How does a binder grip a surface where oily side chains lie among polar ones, spread across both helices and strands? That is the problem at this site on an EthD family reductase from a Chloroflexota bacterium. Covering hydrocarbon is generally favourable, but a polar group stripped of its water needs a new partner.

Target sequence: MVKLTVLYDQPADPAAFEKYYLETHIPEHGQQIPNVIKLEANKAVGDNPPFYRSADLYFENMASFQAALAHPIGQAAVADLDNFAKDRYKILITEMQPIKSLATVKA

The binder is a nanobody of 117 residues, starting as: QLQLVESGGGLVQAGGSLRLSCTASGSYLVIGWFRQGPGKEREFVAVIVGVDDSTYYVDSVKGRFTISRDNAKNTLYLQMNSLKSEDTAVYYCAARALYNYRLRRYWGKGTRVTVSS

Residues are numbered sequentially along each chain, with no antibody scheme. All structures and outcomes here are computed, and none comes from an experiment. Each trial applies one or more swaps to the binder that is the running best, initially the starting design, and only improvements carry forward.

## Trial 1

Is V49L+S54A+R102K predicted to improve binding over the running best?

Prediction: No, binding is on a par. Binder L49 keeps target Q66 and also reaches A67, while binder position 54 has no lasting contact either way. K102 still rests against target Y89, but trades a hydrogen bond to its backbone for a salt bridge with target D87.

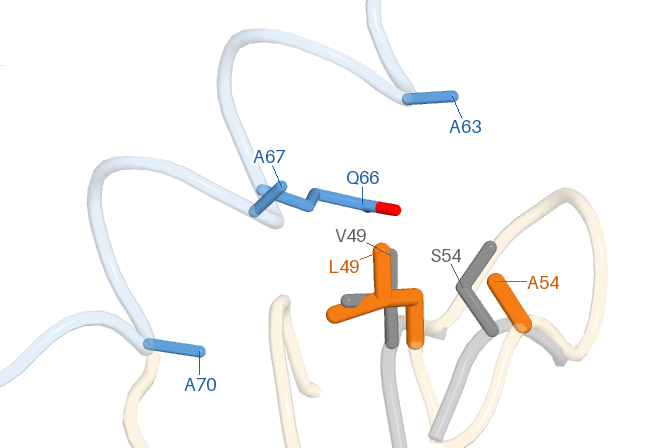
V49L+S54A, with old side chains gray, new ones orange, and target A63, Q66, A67 and A70 blue. The close-ups each come from a single predicted structure, whose polar contacts are dashed; the text counts only contacts that most of the models share.

## Trial 2

Is R102M expected to bind less well than the running best?

Prediction: Yes, less well. Arginine lies against target Y89 and hydrogen-bonds to its backbone. The methionine variant cannot be placed reliably, so contacts do not reveal the cause.

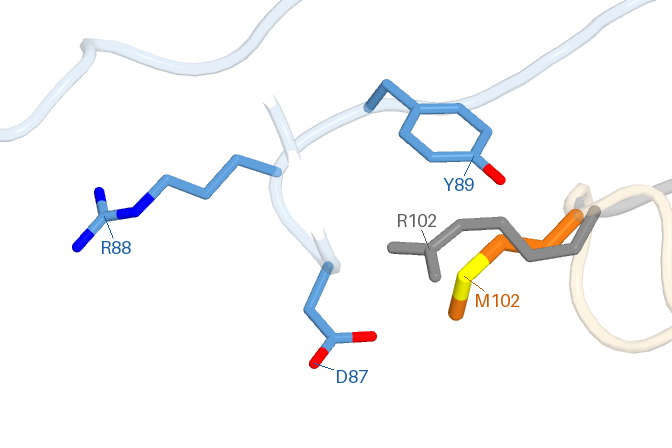
R102M with target D87, R88 and Y89.

## Trial 3

What's the verdict on R96L+Y101F+R105D?

Prediction: Neutral, with binding about unchanged. Binder positions 96 and 105 lose their hydrogen bonds to target Q75, and L96 meets target L69. Binder L29 and V51 also shed contacts. F101 preserves the backbone pairing with target I91 and the packing against K90 and L92, which apparently need no hydroxyl.

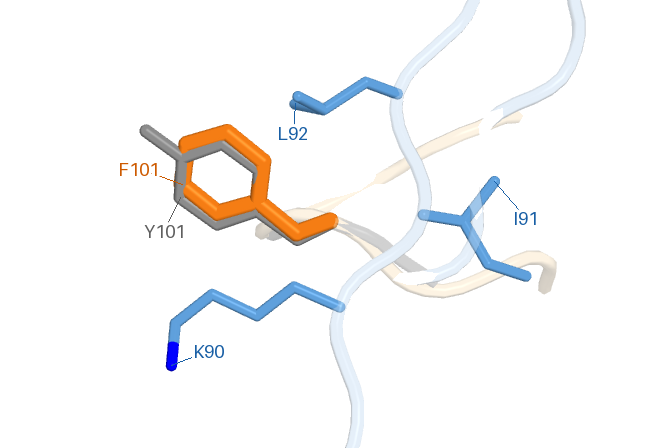
Y101F with target K90, I91 and L92.

## Trial 4

Does R96M improve or worsen predicted binding?

Prediction: Neither; it looks neutral. Methionine gives up arginine's hydrogen bond to target Q75 and lies against L69 and Q75 instead. Nonpolar packing may compensate for the lost bond.

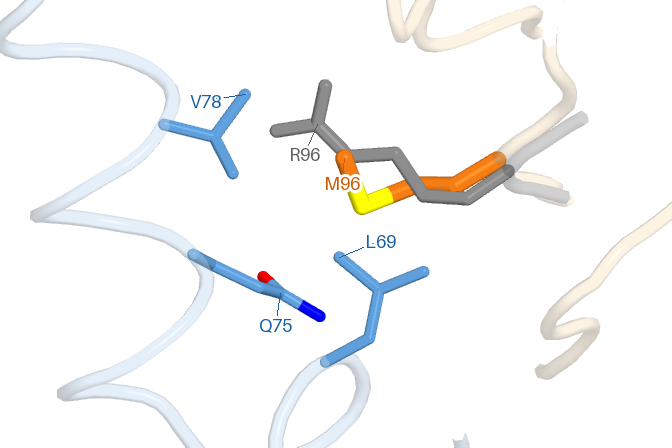
R96M with target L69, Q75 and V78.

## Trial 5

Compared with the running best, does G50A have improved modelled binding?

Prediction: Yes, binding improves. Glycine only grazes target Q66, whereas alanine hydrogen-bonds to it through the backbone. Binder L29 meanwhile exchanges its own bond to Q66 for packing. A methyl group restricts backbone motion and may steady this loop. G50A is carried forward.

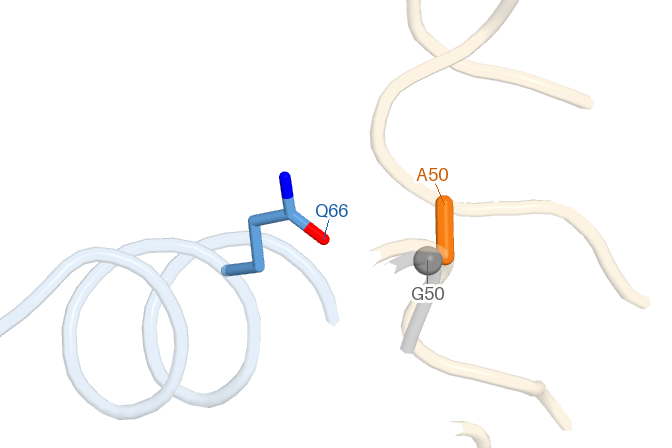
G50A with target Q66.

## Trial 6

Is V49N+A50Q+R96Q predicted to bind less well than the running best?

Prediction: Yes, far less well. Binder position 49 leaves target Q66 and A67 for A63. Q50 hydrogen-bonds to target Q66, but binder V51 loses hold of that residue. Q96 keeps the bond to target Q75 without arginine's packing against L69, Q75 and V78. Lost packing is a plausible cause, though no single swap can be blamed.

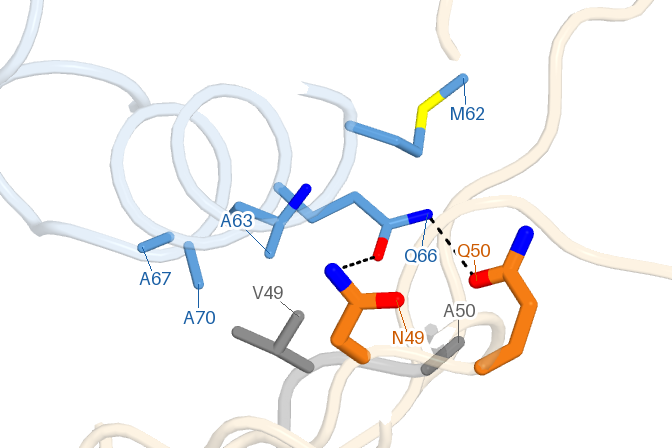
V49N+A50Q with target M62, A63, Q66, A67 and A70.

## Trial 7

What's the verdict on V30S?

Prediction: Unfavourable, with much weaker binding. Valine nestles against target Q66, L69 and A70, and the serine variant has no dependable placement. Serine is probably too small and polar for this helical patch.

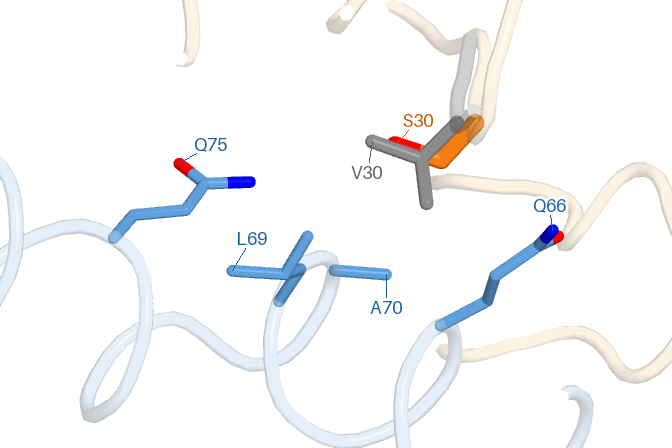
V30S with target Q66, L69, A70 and Q75.

## Trial 8

Does R96G improve or worsen computed binding?

Prediction: Worsens it greatly. In the running best, arginine covers target L69, Q75 and V78 and hydrogen-bonds to Q75. The glycine variant's placement is uncertain. Since methionine is tolerated here, missing bulk or a looser backbone is a likelier cause than missing charge.

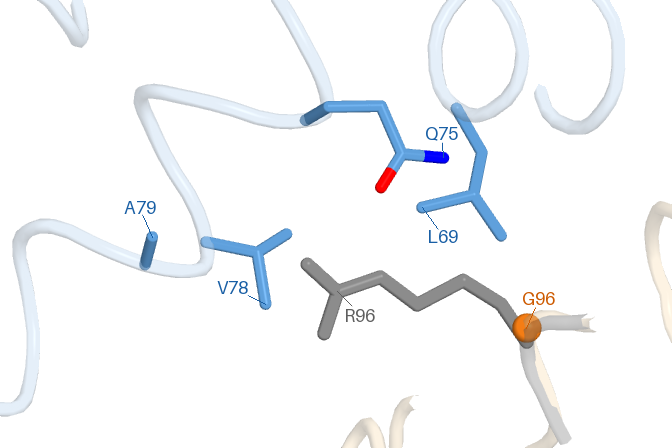
R96G, laid onto the earlier design's pose, with target L69, Q75, V78 and A79.

## Trial 9

Is V51Y+R96L+R105N expected to improve on the running best's binding?

Prediction: No, binding declines sharply. Binder V51 fits against target M62, A63 and Q66, whereas tyrosine merely brushes M62 and E95. The binder shifts: L96 and N105 contact target L69 rather than Q75, and binder L29 and V30 lose L69. Tyrosine may be too bulky, but its effect is not isolated.

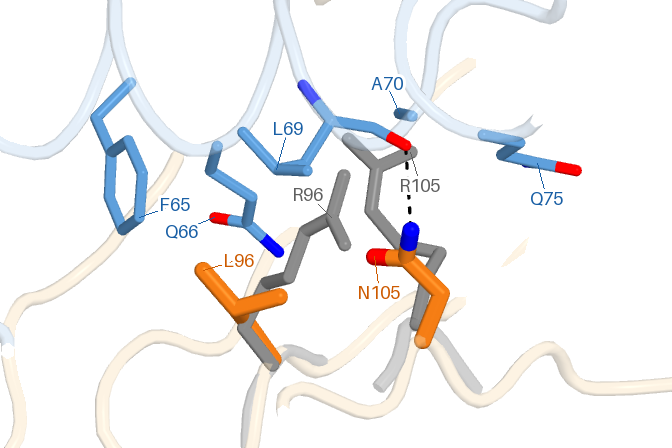
R96L+R105N, with the old binder laid onto the new pose, beside target F65, Q66, L69, A70 and Q75.

## Trial 10

Is R102I modelled to bind less well than the running best?

Prediction: Yes, less well. Arginine's packing and hydrogen bond with target Y89 disappear, and isoleucine finds no stable partner. Its branch close to the backbone may fit poorly here.

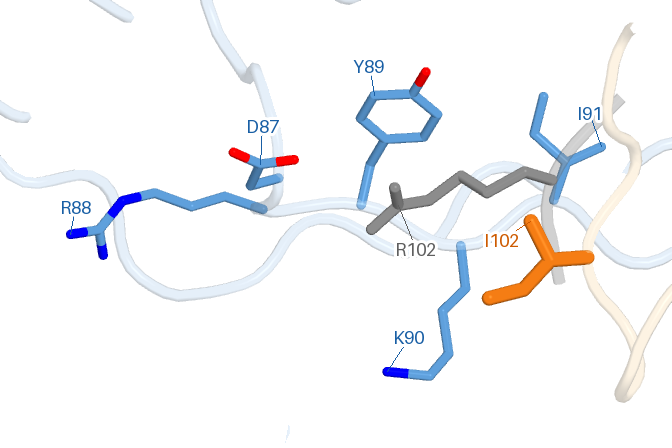
R102I with target D87, R88, Y89, K90 and I91.

## Trial 11

What's the verdict on L29Y?

Prediction: Favourable; binding improves. Leucine touches target Q66 and L69. Tyrosine keeps both and extends to F65 and I93, so its larger ring appears to bridge hydrophobic surface on a helix and a strand. L29Y joins the running best.

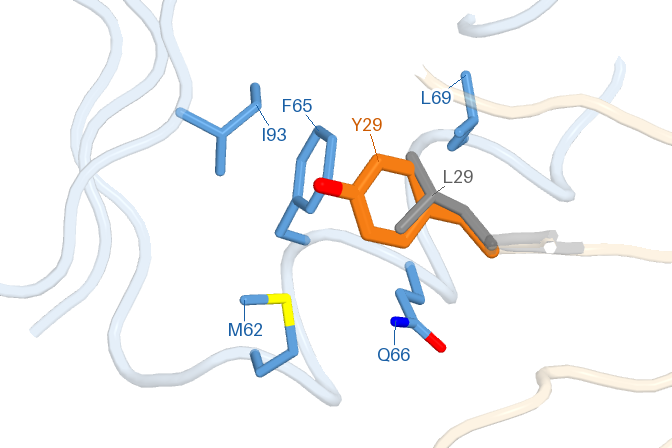
L29Y with target M62, F65, Q66, L69 and I93.

## Trial 12

Does V49L+R96M+R105K improve or worsen predicted binding?

Prediction: Improves it. Binder L49 adds target A67 to its Q66 contact. M96 stays against target L69 and Q75, giving up V78 and the hydrogen bond, while K105 keeps its bond to Q75 and adds packing. Elsewhere, binder Y29 reaches target M62, binder R104 forms a salt bridge with target D82, and binder L103 loses target F65 and I91. The credit cannot be divided, and all three swaps carry forward.

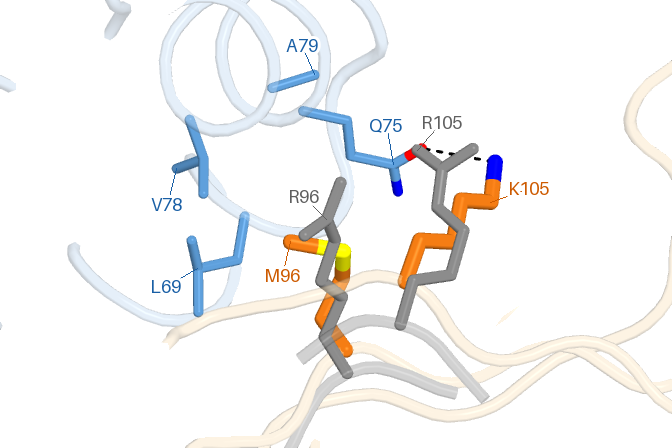
R96M+R105K with target L69, Q75, V78 and A79.

## Trial 13

Does L103H have better predicted binding than the running best?

Prediction: No, binding falls steeply. Leucine contacts target L69 and V78, while histidine retains only V78. Binder Y29 also loses target M62 and F65, and the salt bridge to target D82 breaks. A polar ring seems a poor match for this oily patch.

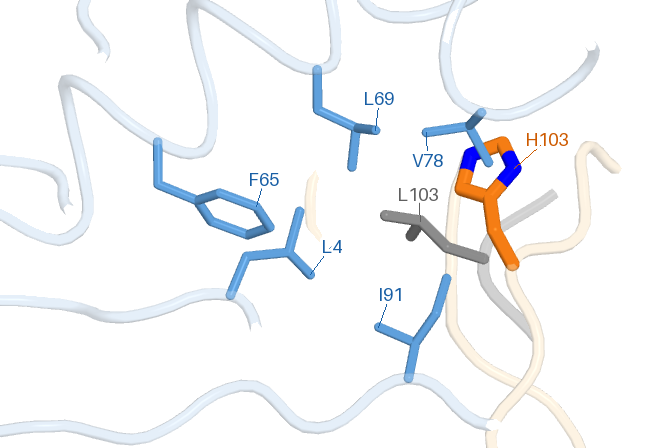
L103H with target L4, F65, L69, V78 and I91.

## Trial 14

Is R102E expected to bind less well than the running best?

Prediction: No, about as well. Glutamate loses the hydrogen bond to target Y89 and brings like charge near target D87, yet still leans on Y89. That packing may matter more than charge.

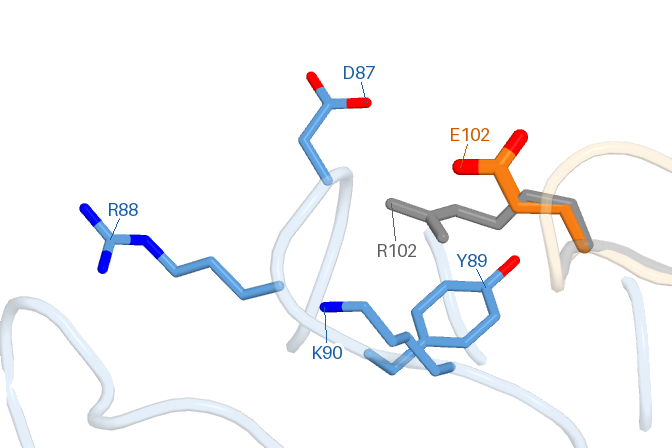
R102E with target D87, R88, Y89 and K90.

## Trial 15

What's the verdict on R102W?

Prediction: Unfavourable, with weaker binding. Tryptophan leaves target D87 and Y89 for L7, K90, I91 and L92. Binder L103 gains strand contacts, but binder Y29, M96 and L98 lose target L69, Q75 and I91 respectively. Accommodating the large ring seems to disturb the wider interface.

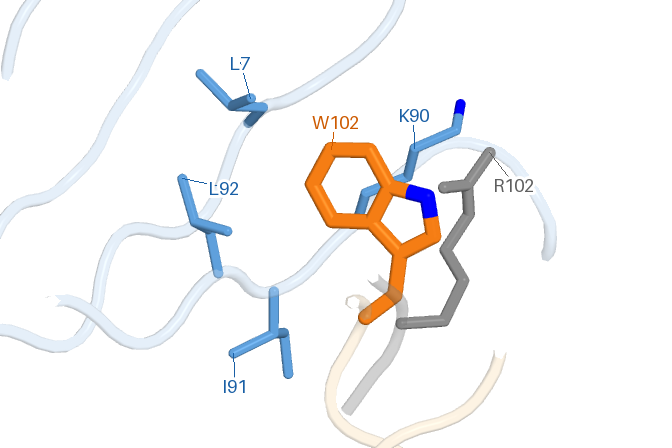
R102W, with the old binder laid onto the new pose, beside target L7, K90, I91 and L92.

## Trial 16

Does R102K improve or worsen modelled binding?

Prediction: Neither; it looks neutral. Lysine, long and flexible like arginine, no longer lies against target D87 but preserves both the packing and the hydrogen bond with Y89.

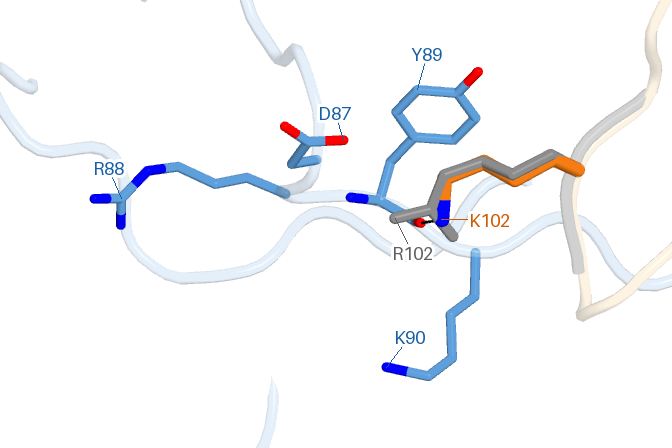
R102K with target D87, R88, Y89 and K90.

## Trial 17

Is R102L predicted to improve binding over the running best?

Prediction: No, binding is on a par. Leucine stays against target Y89 without the hydrogen bond or the D87 contact, and binder L103 regains target I91. Every tolerated residue at binder position 102 touches Y89, though why methionine fares worse, in an earlier design, remains unexplained.

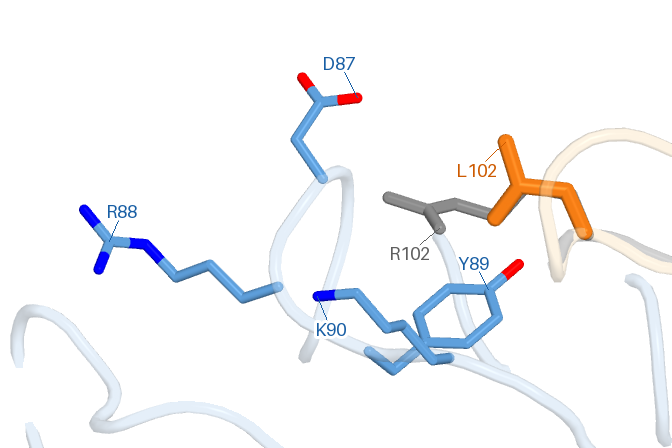
R102L with target D87, R88, Y89 and K90.

## Trial 18

Is Y29F expected to bind less well than the running best?

Prediction: No, about as well. Phenylalanine loses target M62 but keeps F65, Q66, L69 and I93, suggesting that the ring contributes more than the hydroxyl.

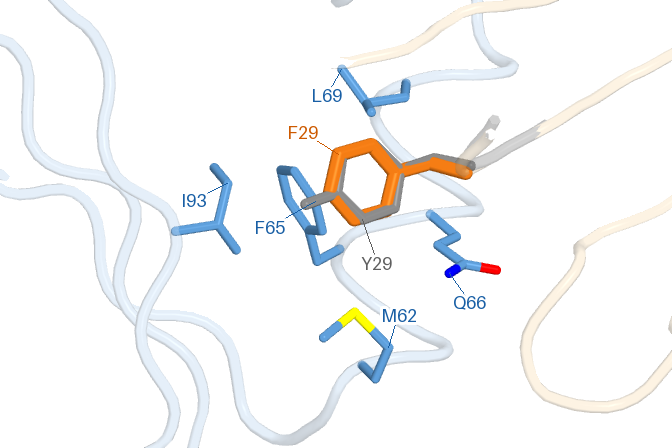
Y29F with target M62, F65, Q66, L69 and I93.

## What the predictions favour

The overall best is L29Y+V49L+G50A+R96M+R105K. It is predicted to bind far better than the start, and its interface is modelled with confidence.

Final sequence: QLQLVESGGGLVQAGGSLRLSCTASGSYYVIGWFRQGPGKEREFVAVILAVDDSTYYVDSVKGRFTISRDNAKNTLYLQMNSLKSEDTAVYYCAAMALYNYRLRKYWGKGTRVTVSS

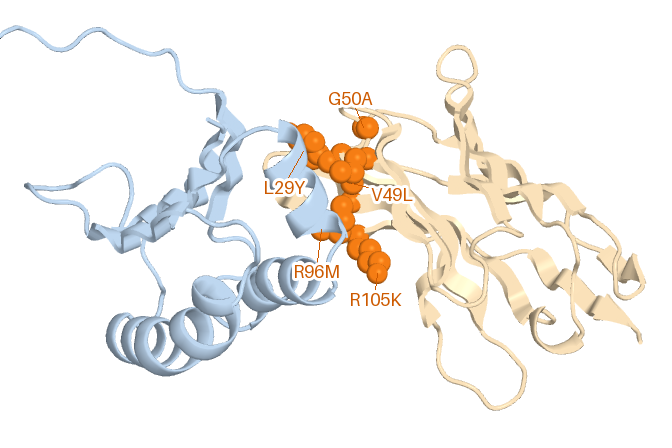
The final complex, with the target pale blue, the binder pale orange and side chains that differ from the start as orange spheres.

The predictions favour hydrophobic cover around target L69: an aromatic ring at binder position 29, valine at 30, leucine at 103, and a substantial side chain such as methionine or arginine at 96. Beside target Q66, they favour valine or leucine at binder position 49, with A50 and V51 supplying backbone hydrogen bonds.

On the strand side, binder L98 covers target I91, and an aromatic residue at 101 pairs with the I91 backbone. Binder position 102 appears to need a side chain that stays against target Y89, whatever its charge. Binder R104 and K105 add polar contacts to target D82 and Q75, although neither is tested alone.

The predictions argue against serine at binder position 30, histidine at 103, glycine at 96, and methionine, isoleucine or tryptophan at 102. Polar swaps at 49 and 50 and a bulky ring at 51 also look risky, though that evidence comes only from combined swaps.